# Editing a minibinder against octanoyltransferase

The target, an octanoyltransferase from Pseudomonadota: MLHIHELGIQQYPLILERMQTFTKNRTENTVDEMWLLEHYPVYTQGLRANKENLLKETAIQVIHSDRGGQITYHGPGQLVAYCLLNLKRRALNIKSLVFNLETVLINLLQELDIKGTRQCGAPGVYVENKKIASLGLRVKNGCSYHGIALNIDMDLTPFTNINPCGFTKLAMTKIQNYQPNISFQVILSLWIKHFLLLFEEAS

The starting minibinder, 79 residues long: LEKYSQPFSRKRYARVIYRQVVALMGMLDPKDRKKLEKELKKLVKAAKKDEKEFKKALKKFRKLLEKLGLSGSSDDEEI

Backbone model:
């Protein structure tokens, strides 16, 4: 059983605290949750971030996060799905969860005639070597939090202000570049469909 | 089963595991993929029999997943 919450646009620090509290307080009987949302513009620094990741001073706030990975950007038009899952009962670990979340994204993109791929050692989903979806997770006591960020119709300009790799500029893309007329809500529905197909029993 | 919000039946749970594991085979070389596929078929067959056979097959299958690095974790991880 999975409870799905559509939360609208959210402040990152408040949602981070809620994920941490949920994960700390959950028990074996707690229902898994998926939180679907957007963030107001924010840069987040994961556990592997360093100061060289942010290239210029910016008016966009910078928040330290306890997720994996380096720096990223969230803003309106990006679907964020936080996956609050008991991996023990799902027979997964953090690596197999990331792989299966990438599969959900690839299957979603395939329905839109967009060829999504993986890159070895670089979690995420890529289209023509540009990153279309970012993944970063934390697992405590076999329970996950954080999740995925899928670029739909957002302003990509803030990504030009960061360099997560240090040496190679990561190019970003979005679904709108390939399907100009598709709505955020349609993509949200496709994410739910493909997630449930893989992680829950299909309807 | 009342303890979890997961599927109520062992057959439903086995179908979810099947889908997830088939997706994960892309992480594995052909030898490990064949081994995992063989044990997955046994798990699905046991789910059709009874709860005792299913729990026994599931325990063995979970150990194989751990050996292959697809399940099991430390107390605190990130990616």
């Amino acid at each position: 059983m999975l409870h799905i919450h559509e939360l609208g646009i959210q402040q990152y620090p408040l949602i981070l605290e809620r994920m941490q509290t949920f994960t700390k307080n959950r028990t074996e009987n707690t229902v898994d949750e998926m939180w679907l949302l957007e963030h107001y513009p924010v840069y987040t620094q994961g556990l592997r971030a360093n100061k060289e990741n942010l290239l210029k001073e910016t008016a966009i706030q910078v928040i330290h996060s306890d997720r994996g990975g380096q720096i990223t950007y969230h803003g309106p038009g990006q679907l964020v799905a936080y996956c609050l899952l008991n991996l023990k009962r799902r027979a997964l670990n953090i690596k197999s969860l990331v792989f299966n979340l990438e599969t959900v994204l690839i299957n979603l993109l395939q329905e839109l005639d967009i060829k999504g791929t993986r890159q070895c050692g670089a979690p995420g989903v890529y289209v023509e070597n540009k990153k279309i979806a970012s993944l970063g997770l934390r697992v405590k006591n076999g329970c996950s939090y954080h999740g995925i960020a899928l670029n739909i119709d957002m302003d990509l300009t803030p990504f030009t202000n960061i360099n997560p790799c240090g040496f190679t500029k990561l190019a970003m893309t979005k679904i709108q570049n390939y399907q100009p007329n598709i709505s955020f809500q349609v993509i949200l529905s496709l994410w739910i469909k493909h997630f449930l197909l893989l992680f829950e029993e299909a309807s | 089963l009342e303890k979890y919000s997961q599927p109520f039946s062992r057959k439903r749970y086995a179908r979810v595991i099947y889908r997830q594991v088939v997706a994960l085979m892309g992480m594995l070389d052909p030898k490990d993929r064949k081994k995992l596929e063989k044990e997955l078929k046994k798990l699905v067959k046991a789910a059709k029999k009874d709860e005792k056979e299913f729990k026994k097959a599931l325990k063995k299958f979970r150990k194989l997943l751990e050996k292959l690095g697809l399940s099991g974790s430390s107390d605190d991880e990130e990616i």

The binder's first helix lay against the target's Phe99 and the stretch from Leu197 to Glu201. A binder loop, residues 69–72, hydrogen-bonded to target Asn93 and Ser96, and the binder's terminal strand paired with the target strand carrying Leu137 and Val139. All structures and binding outcomes here were computed, so read them as predictions rather than measurements.

## 1. Leu24→Glu

Leu24, in the binder's first helix, rested against target Ser96, Phe99 and Asn100. The predicted effect of glutamate here was much weaker binding than with the starting design, which remained the current lead.

The mutant could not be placed on the target with confidence. Burying a charge beside an aromatic ring, where leucine had supplied a hydrophobic surface, was probably costly.

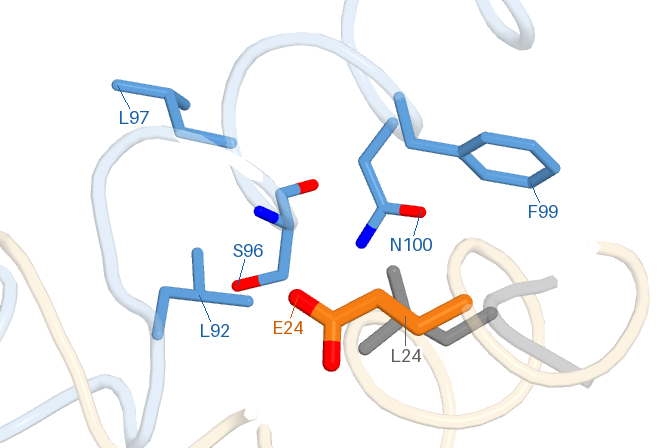
Leu24→Glu overlaid on the earlier design's pose, with the old side chain gray, the new one orange, and target residues including Ser96, Phe99 and Asn100 blue. These views use one predicted model apiece and draw its polar contacts as dashes; some don't hold up in repeat predictions, and the text doesn't count them.

## 2. Gly72→Ala/Glu77→Lys

The backbone of loop residue Gly72 hydrogen-bonded to target Asn93, while strand residue Glu77 touched target Ile94 and paired with Val139. For this mutant, binding was expected to be far weaker than the current lead's.

Ala72 instead met target Leu87, Lys88 and the Leu92 backbone. Lys77 kept the old contacts, but binder Asp75 lost its bond to target Asn141. Either a reshaped loop or the charge reversal could have been responsible.

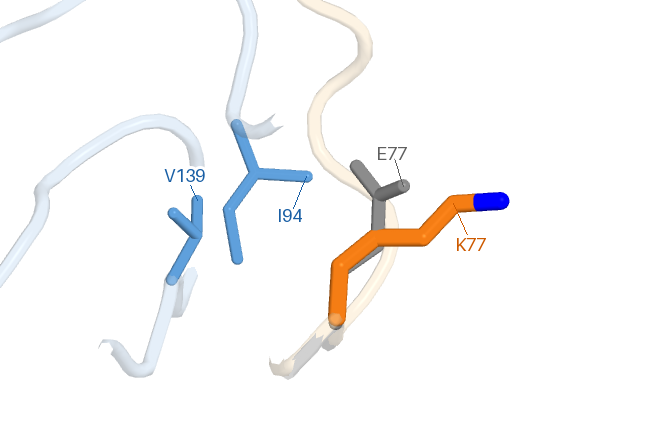
Glu77→Lys with target Ile94 and Val139.

## 3. Ile17→Gln/Asp76→Ser

Ile17, in the first helix, only grazed target Arg90 and Ala91. Strand residue Asp76 formed a salt bridge with target Arg138 and touched Lys140. With both edits, affinity was predicted to stay about the same, and neither was kept.

Gln17 hydrogen-bonded to the target's Arg90 backbone and Ser76 to its Arg138, while binder Gln20 engaged target Leu198. These gains may have offset the lost salt bridge.

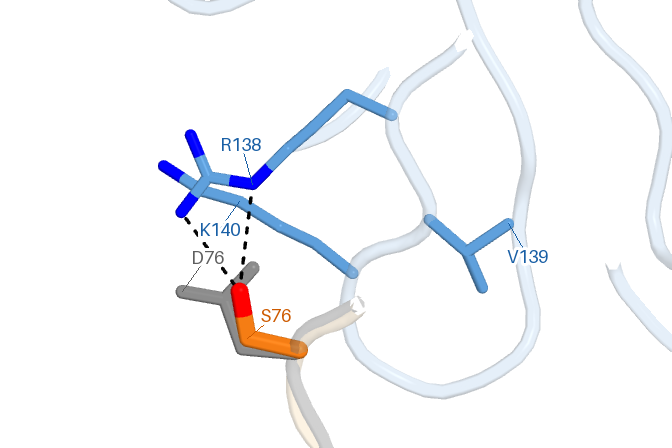
Asp76→Ser with target Arg138, Val139 and Lys140.

## 4. Ala23→Val

Ala23, in the first helix, sat against target Leu198. Set against the current lead, the valine mutant was a stronger predicted binder, and it became the new lead.

Val23 reached target Phe99 and Thr103, while binder Gln20 settled against target Leu198. The larger, branched side chain probably filled hydrophobic space that alanine had left open.

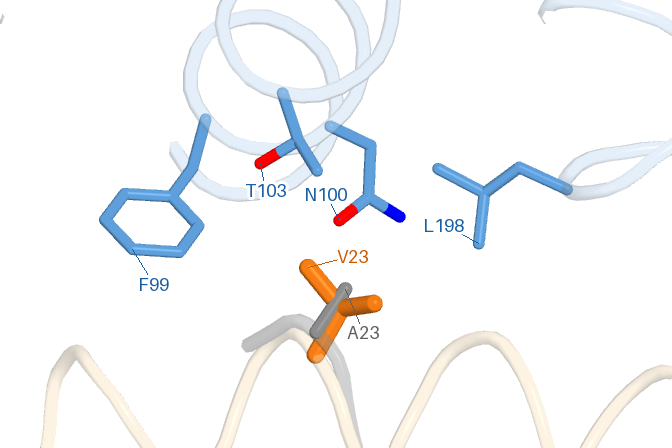
Ala23→Val with target Phe99, Asn100, Thr103 and Leu198.

## 5. Phe8→Leu/Arg12→Tyr

Early in the first helix, Phe8 brushed target Met1 and Glu200, and Arg12 lay against target Glu201 in a salt bridge. The computed effect of the pair was neither stronger nor weaker binding, so the lead stood.

Leu8 found no lasting partner, and Tyr12 still touched target Glu201 without pairing charges. Neither original side chain seemed essential.

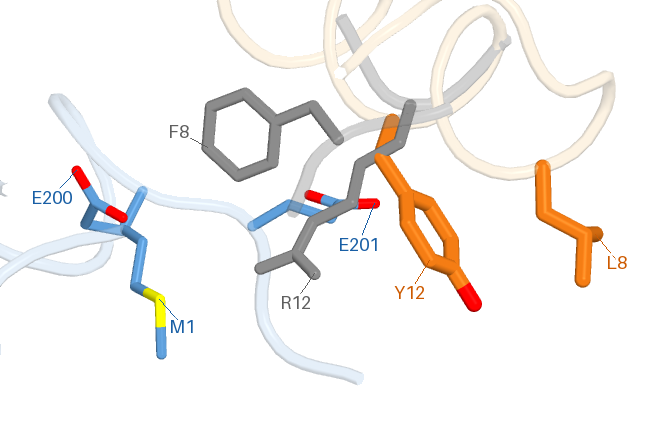
Phe8→Leu/Arg12→Tyr with target Met1, Glu200 and Glu201.

## 6. Lys3→Arg

Lys3, in the binder's opening loop, made only glancing contact with target Leu2, His3 and Ile4. For the arginine mutant, expected binding was on par with the current lead's, and the edit was set aside.

Arg3 paired with the backbone of target Ile4 and touched Ile192. Binder Ser5 took over from Tyr4 in bonding to target Leu2. The added contacts brought no evident benefit, perhaps because ordering a flexible end has its own cost.

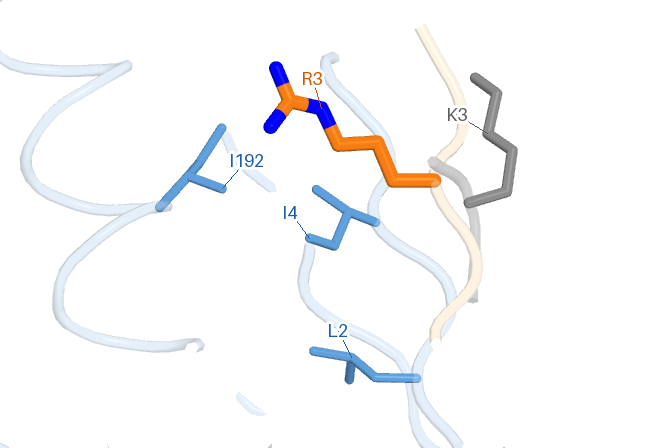
Lys3→Arg with target Leu2, Ile4 and Ile192.

## 7. Val16→Thr

Val16, in the first helix, nestled against target Glu200 and Glu201. With threonine there, affinity was predicted to decrease, so valine stayed.

Thr16 merely skimmed target residues Leu198 through Glu201, and binder Gly72 lost its bond to target Asn93. Threonine resembles valine in shape but trades a methyl for a hydroxyl, suggesting that this position favored a nonpolar surface despite its acidic neighbors.

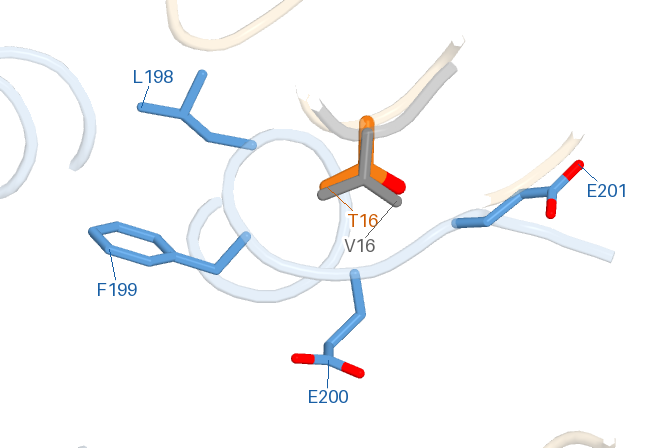
Val16→Thr with target Leu198, Phe199, Glu200 and Glu201.

## 8. Arg12→Ile

Binder Arg12 offered target Glu201 both packing and an opposite charge. The isoleucine mutant was modelled as roughly equivalent in binding to the current lead and was not adopted.

Ile12 preserved the packing without the salt bridge. Together with the earlier tyrosine, this suggested that the charge mattered little, as is common when water competes for a surface salt bridge.

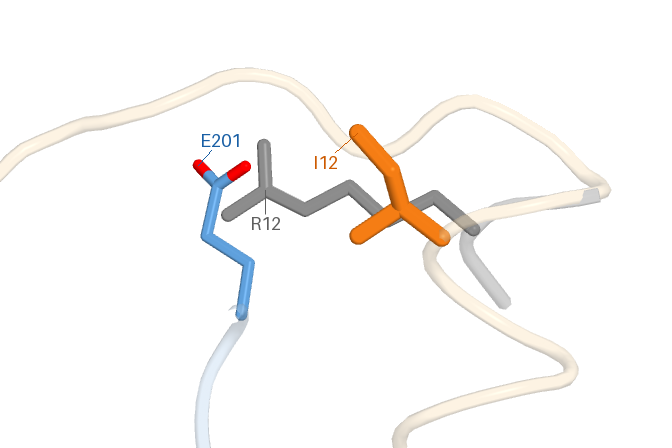
Arg12→Ile with target Glu201.

## 9. Gln20→Ala/Arg62→Lys

Gln20, in the first helix, leaned on target Leu198. Arg62, in the third, hydrogen-bonded to the target's Lys88 backbone and touched its Ala91. The predicted effect was a large loss of binding, and the pair was dropped.

No reliable bound arrangement emerged. Alanine may have left a gap, or lysine may have lacked arginine's reach and bonding geometry, but the edits were never separated.

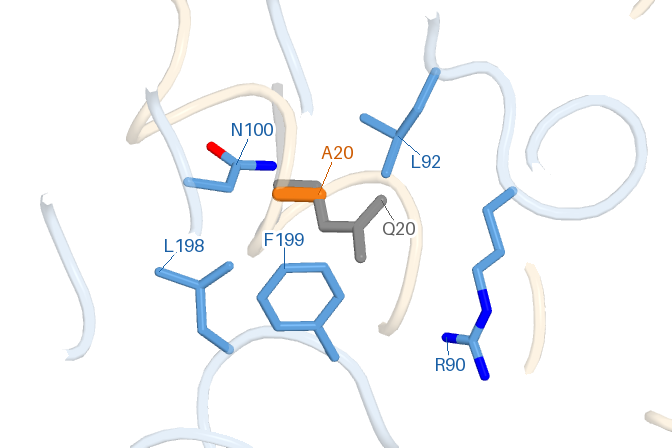
Gln20→Ala with target residues including Leu92, Asn100 and Leu198.

## 10. Asp75→Glu/Glu77→Leu

Asp75, just before the binder's strand, shared a backbone hydrogen bond with target Asn141. Glu77 paired with target Val139 and contacted Ile94. This mutant was expected to bind far more weakly than the current lead.

Glu75 lost its bond, as did binder Gly72 with target Asn93, while Leu77 retained the old contacts. Both mutants lacking Glu77 had now fared badly, hinting at a role for its charge, although each carried another edit.

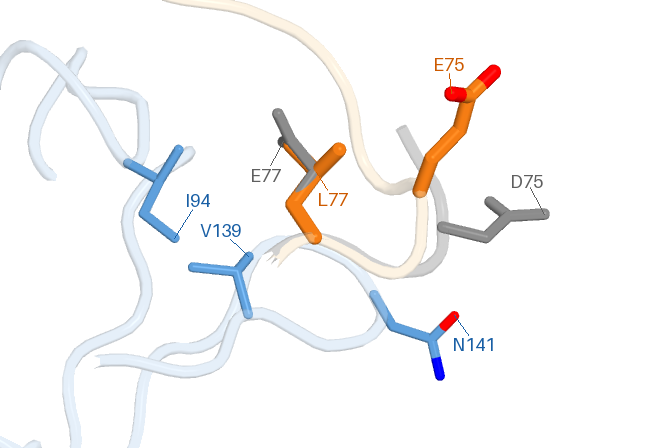
Asp75→Glu/Glu77→Leu with target Ile94, Val139 and Asn141.

## 11. Leu24→Ala/Gly69→Tyr

Helix residue Leu24 covered target Ser96, Phe99 and Asn100, and loop residue Gly69 bonded through its backbone to target Asn93. With these edits, predicted affinity fell sharply, leaving the lead unchanged.

Ala24 scarcely reached target Phe99, whereas Tyr69 kept the backbone bond. Lost hydrophobic packing would fit the earlier glutamate result at position 24, though replacing a flexible glycine might also have strained the loop.

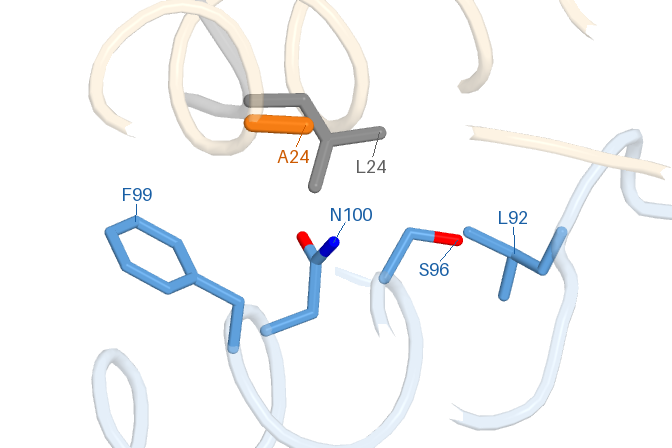
Leu24→Ala with target Leu92, Ser96, Phe99 and Asn100.

## 12. Leu70→Met/Ile79→Leu

In the loop, Leu70's backbone bonded to target Asn93 and Ser96. The binder's terminal Ile79 sat among target Ile94, Val98, Pro123 and Leu137, pairing with the Leu137 backbone. Beside the current lead, this mutant was a far weaker predicted binder.

Both new residues kept those backbone bonds. Leu79 exchanged packing against target Leu137 for Lys95, and binder Ser71 lost its bond to target Asn93. Such modest shifts did not readily explain so large a drop.

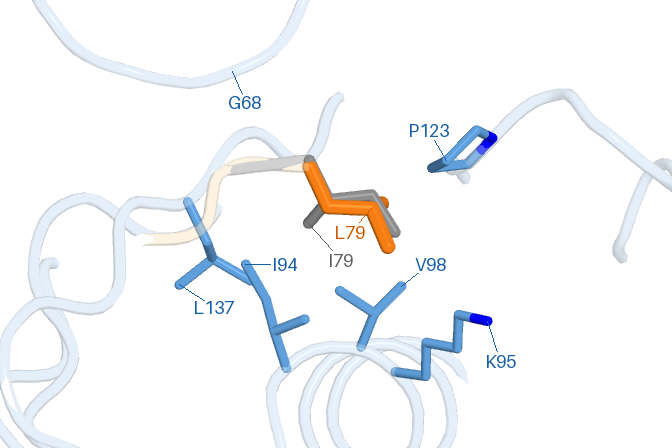
Ile79→Leu with target residues including Ile94, Lys95, Val98, Pro123 and Leu137.

## 13. Leu70→Ala/Ser71→Ala

Both loop residues used their backbones to hydrogen-bond to target Asn93, and Leu70 also bonded to target Ser96. The computed effect of trimming them was much weaker binding, so neither edit was retained.

Ala70 held only the bond to target Ser96, and Ala71 hardly met the target. Leucine's side chain may have helped position the loop, which would also fit the methionine mutant, but it was never changed alone.

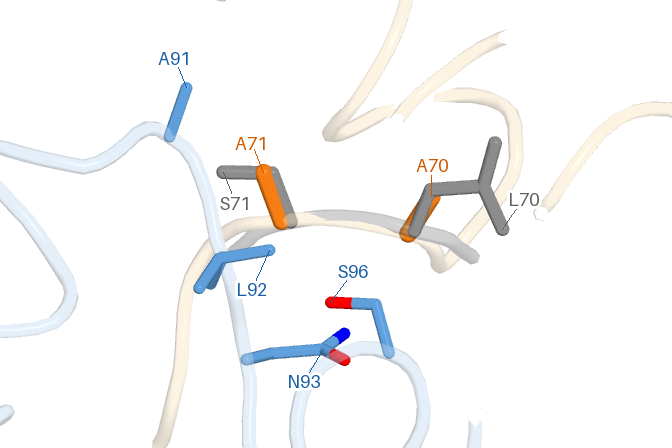
Leu70→Ala/Ser71→Ala with target Ala91, Leu92, Asn93 and Ser96.

## 14. Tyr4→Leu/Ser71→Tyr

Tyr4, in the opening loop, paired with the backbone of target Leu2, while Ser71's backbone bonded to target Asn93. For this mutant, binding was expected to be stronger than the current lead's, and both edits were carried forward.

Leu4 made no steady contact. Tyr71 gave up the old bond but lay across target Lys88, Ala91 and Leu92, hydrogen-bonding to the Lys88 backbone. Binder Arg19 also gained a salt bridge with target Glu201. Tyrosine's broad ring and polar tip plausibly suited this patch, although Leu4 may have contributed too.

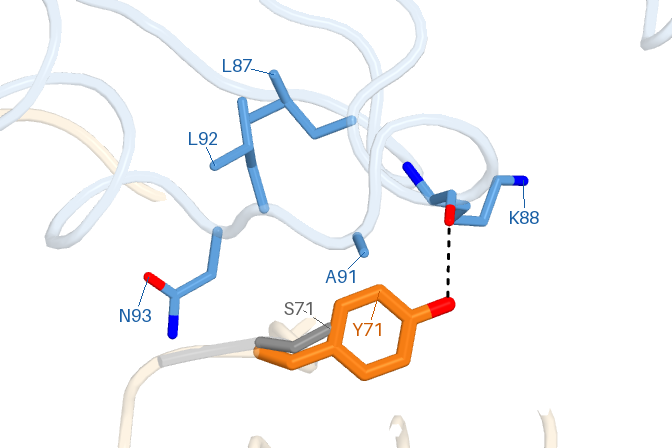
Ser71→Tyr with target Leu87, Lys88, Ala91, Leu92 and Asn93.

## 15. Asp75→Glu

Binder Asp75 still shared its backbone hydrogen bond with target Asn141. With this edit alone, affinity was predicted to stay put, and aspartate was retained.

Glu75 preserved both the bond and the charge. This pointed toward Glu77→Leu, or the combination, as the trouble in mutant 10, although the lead had changed in between.

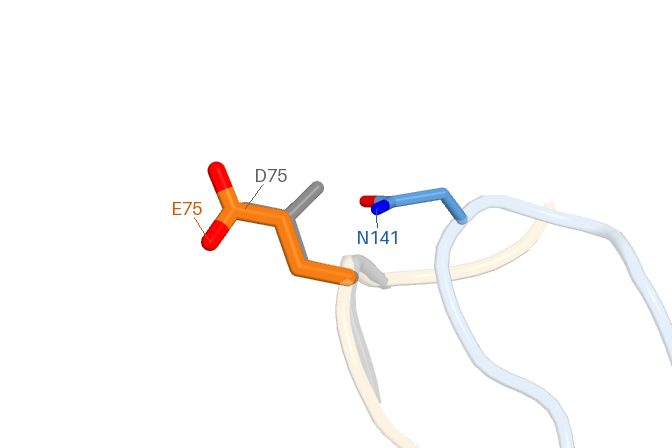
Asp75→Glu with target Asn141.

## The resulting design

The best design was mutant 14, carrying Tyr4→Leu/Ala23→Val/Ser71→Tyr. It was predicted to bind more strongly than the start, with a confidently modelled interface.

Its sequence: LEKLSQPFSRKRYARVIYRQVVVLMGMLDPKDRKKLEKELKKLVKAAKKDEKEFKKALKKFRKLLEKLGLYGSSDDEEI

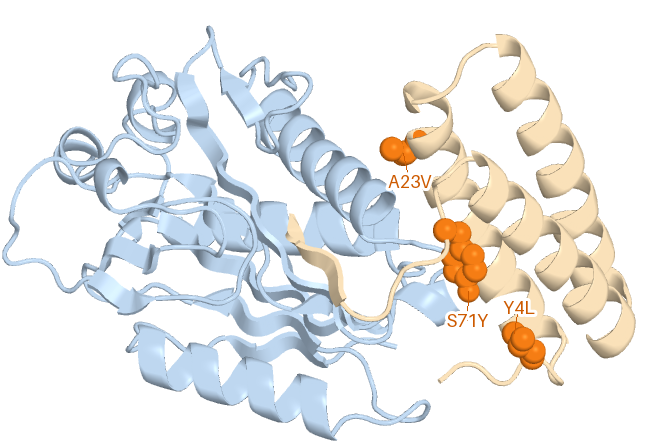
The final complex, with the target pale blue, the binder pale orange and the side chains that differ from the start as orange spheres.

## What this target wants from a binder

The predictions favored a nonpolar face on the binder's first helix: Val23 and Leu24 around target Phe99, and Val16 against target Phe199 through Glu201. They argued against adding polarity at position 16 or charge at 24. Binder positions 3, 8, 12 and 75 tolerated the replacements tried, apart from Glu75 when paired with Leu77.

In the binder's loop, the favored design kept the backbones of Gly69, Leu70 and Gly72 bonded to target Asn93 and placed an aromatic side chain, Tyr71, over target Lys88, Ala91 and Leu92. Its terminal strand stayed acidic, facing target Arg48 and Arg138, and ended with the hydrophobic Ile79 against target Ile94 and Val98.

Paired edits that shrank binder Leu24, replaced the loop glycines or Leu70, or altered Gln20, Arg62, Glu77 or Ile79 brought large predicted losses. Individual blame remained uncertain, but the predictions favored preserving these residues, even against conservative swaps, and adding packing where a small side chain left nearby target surface uncovered.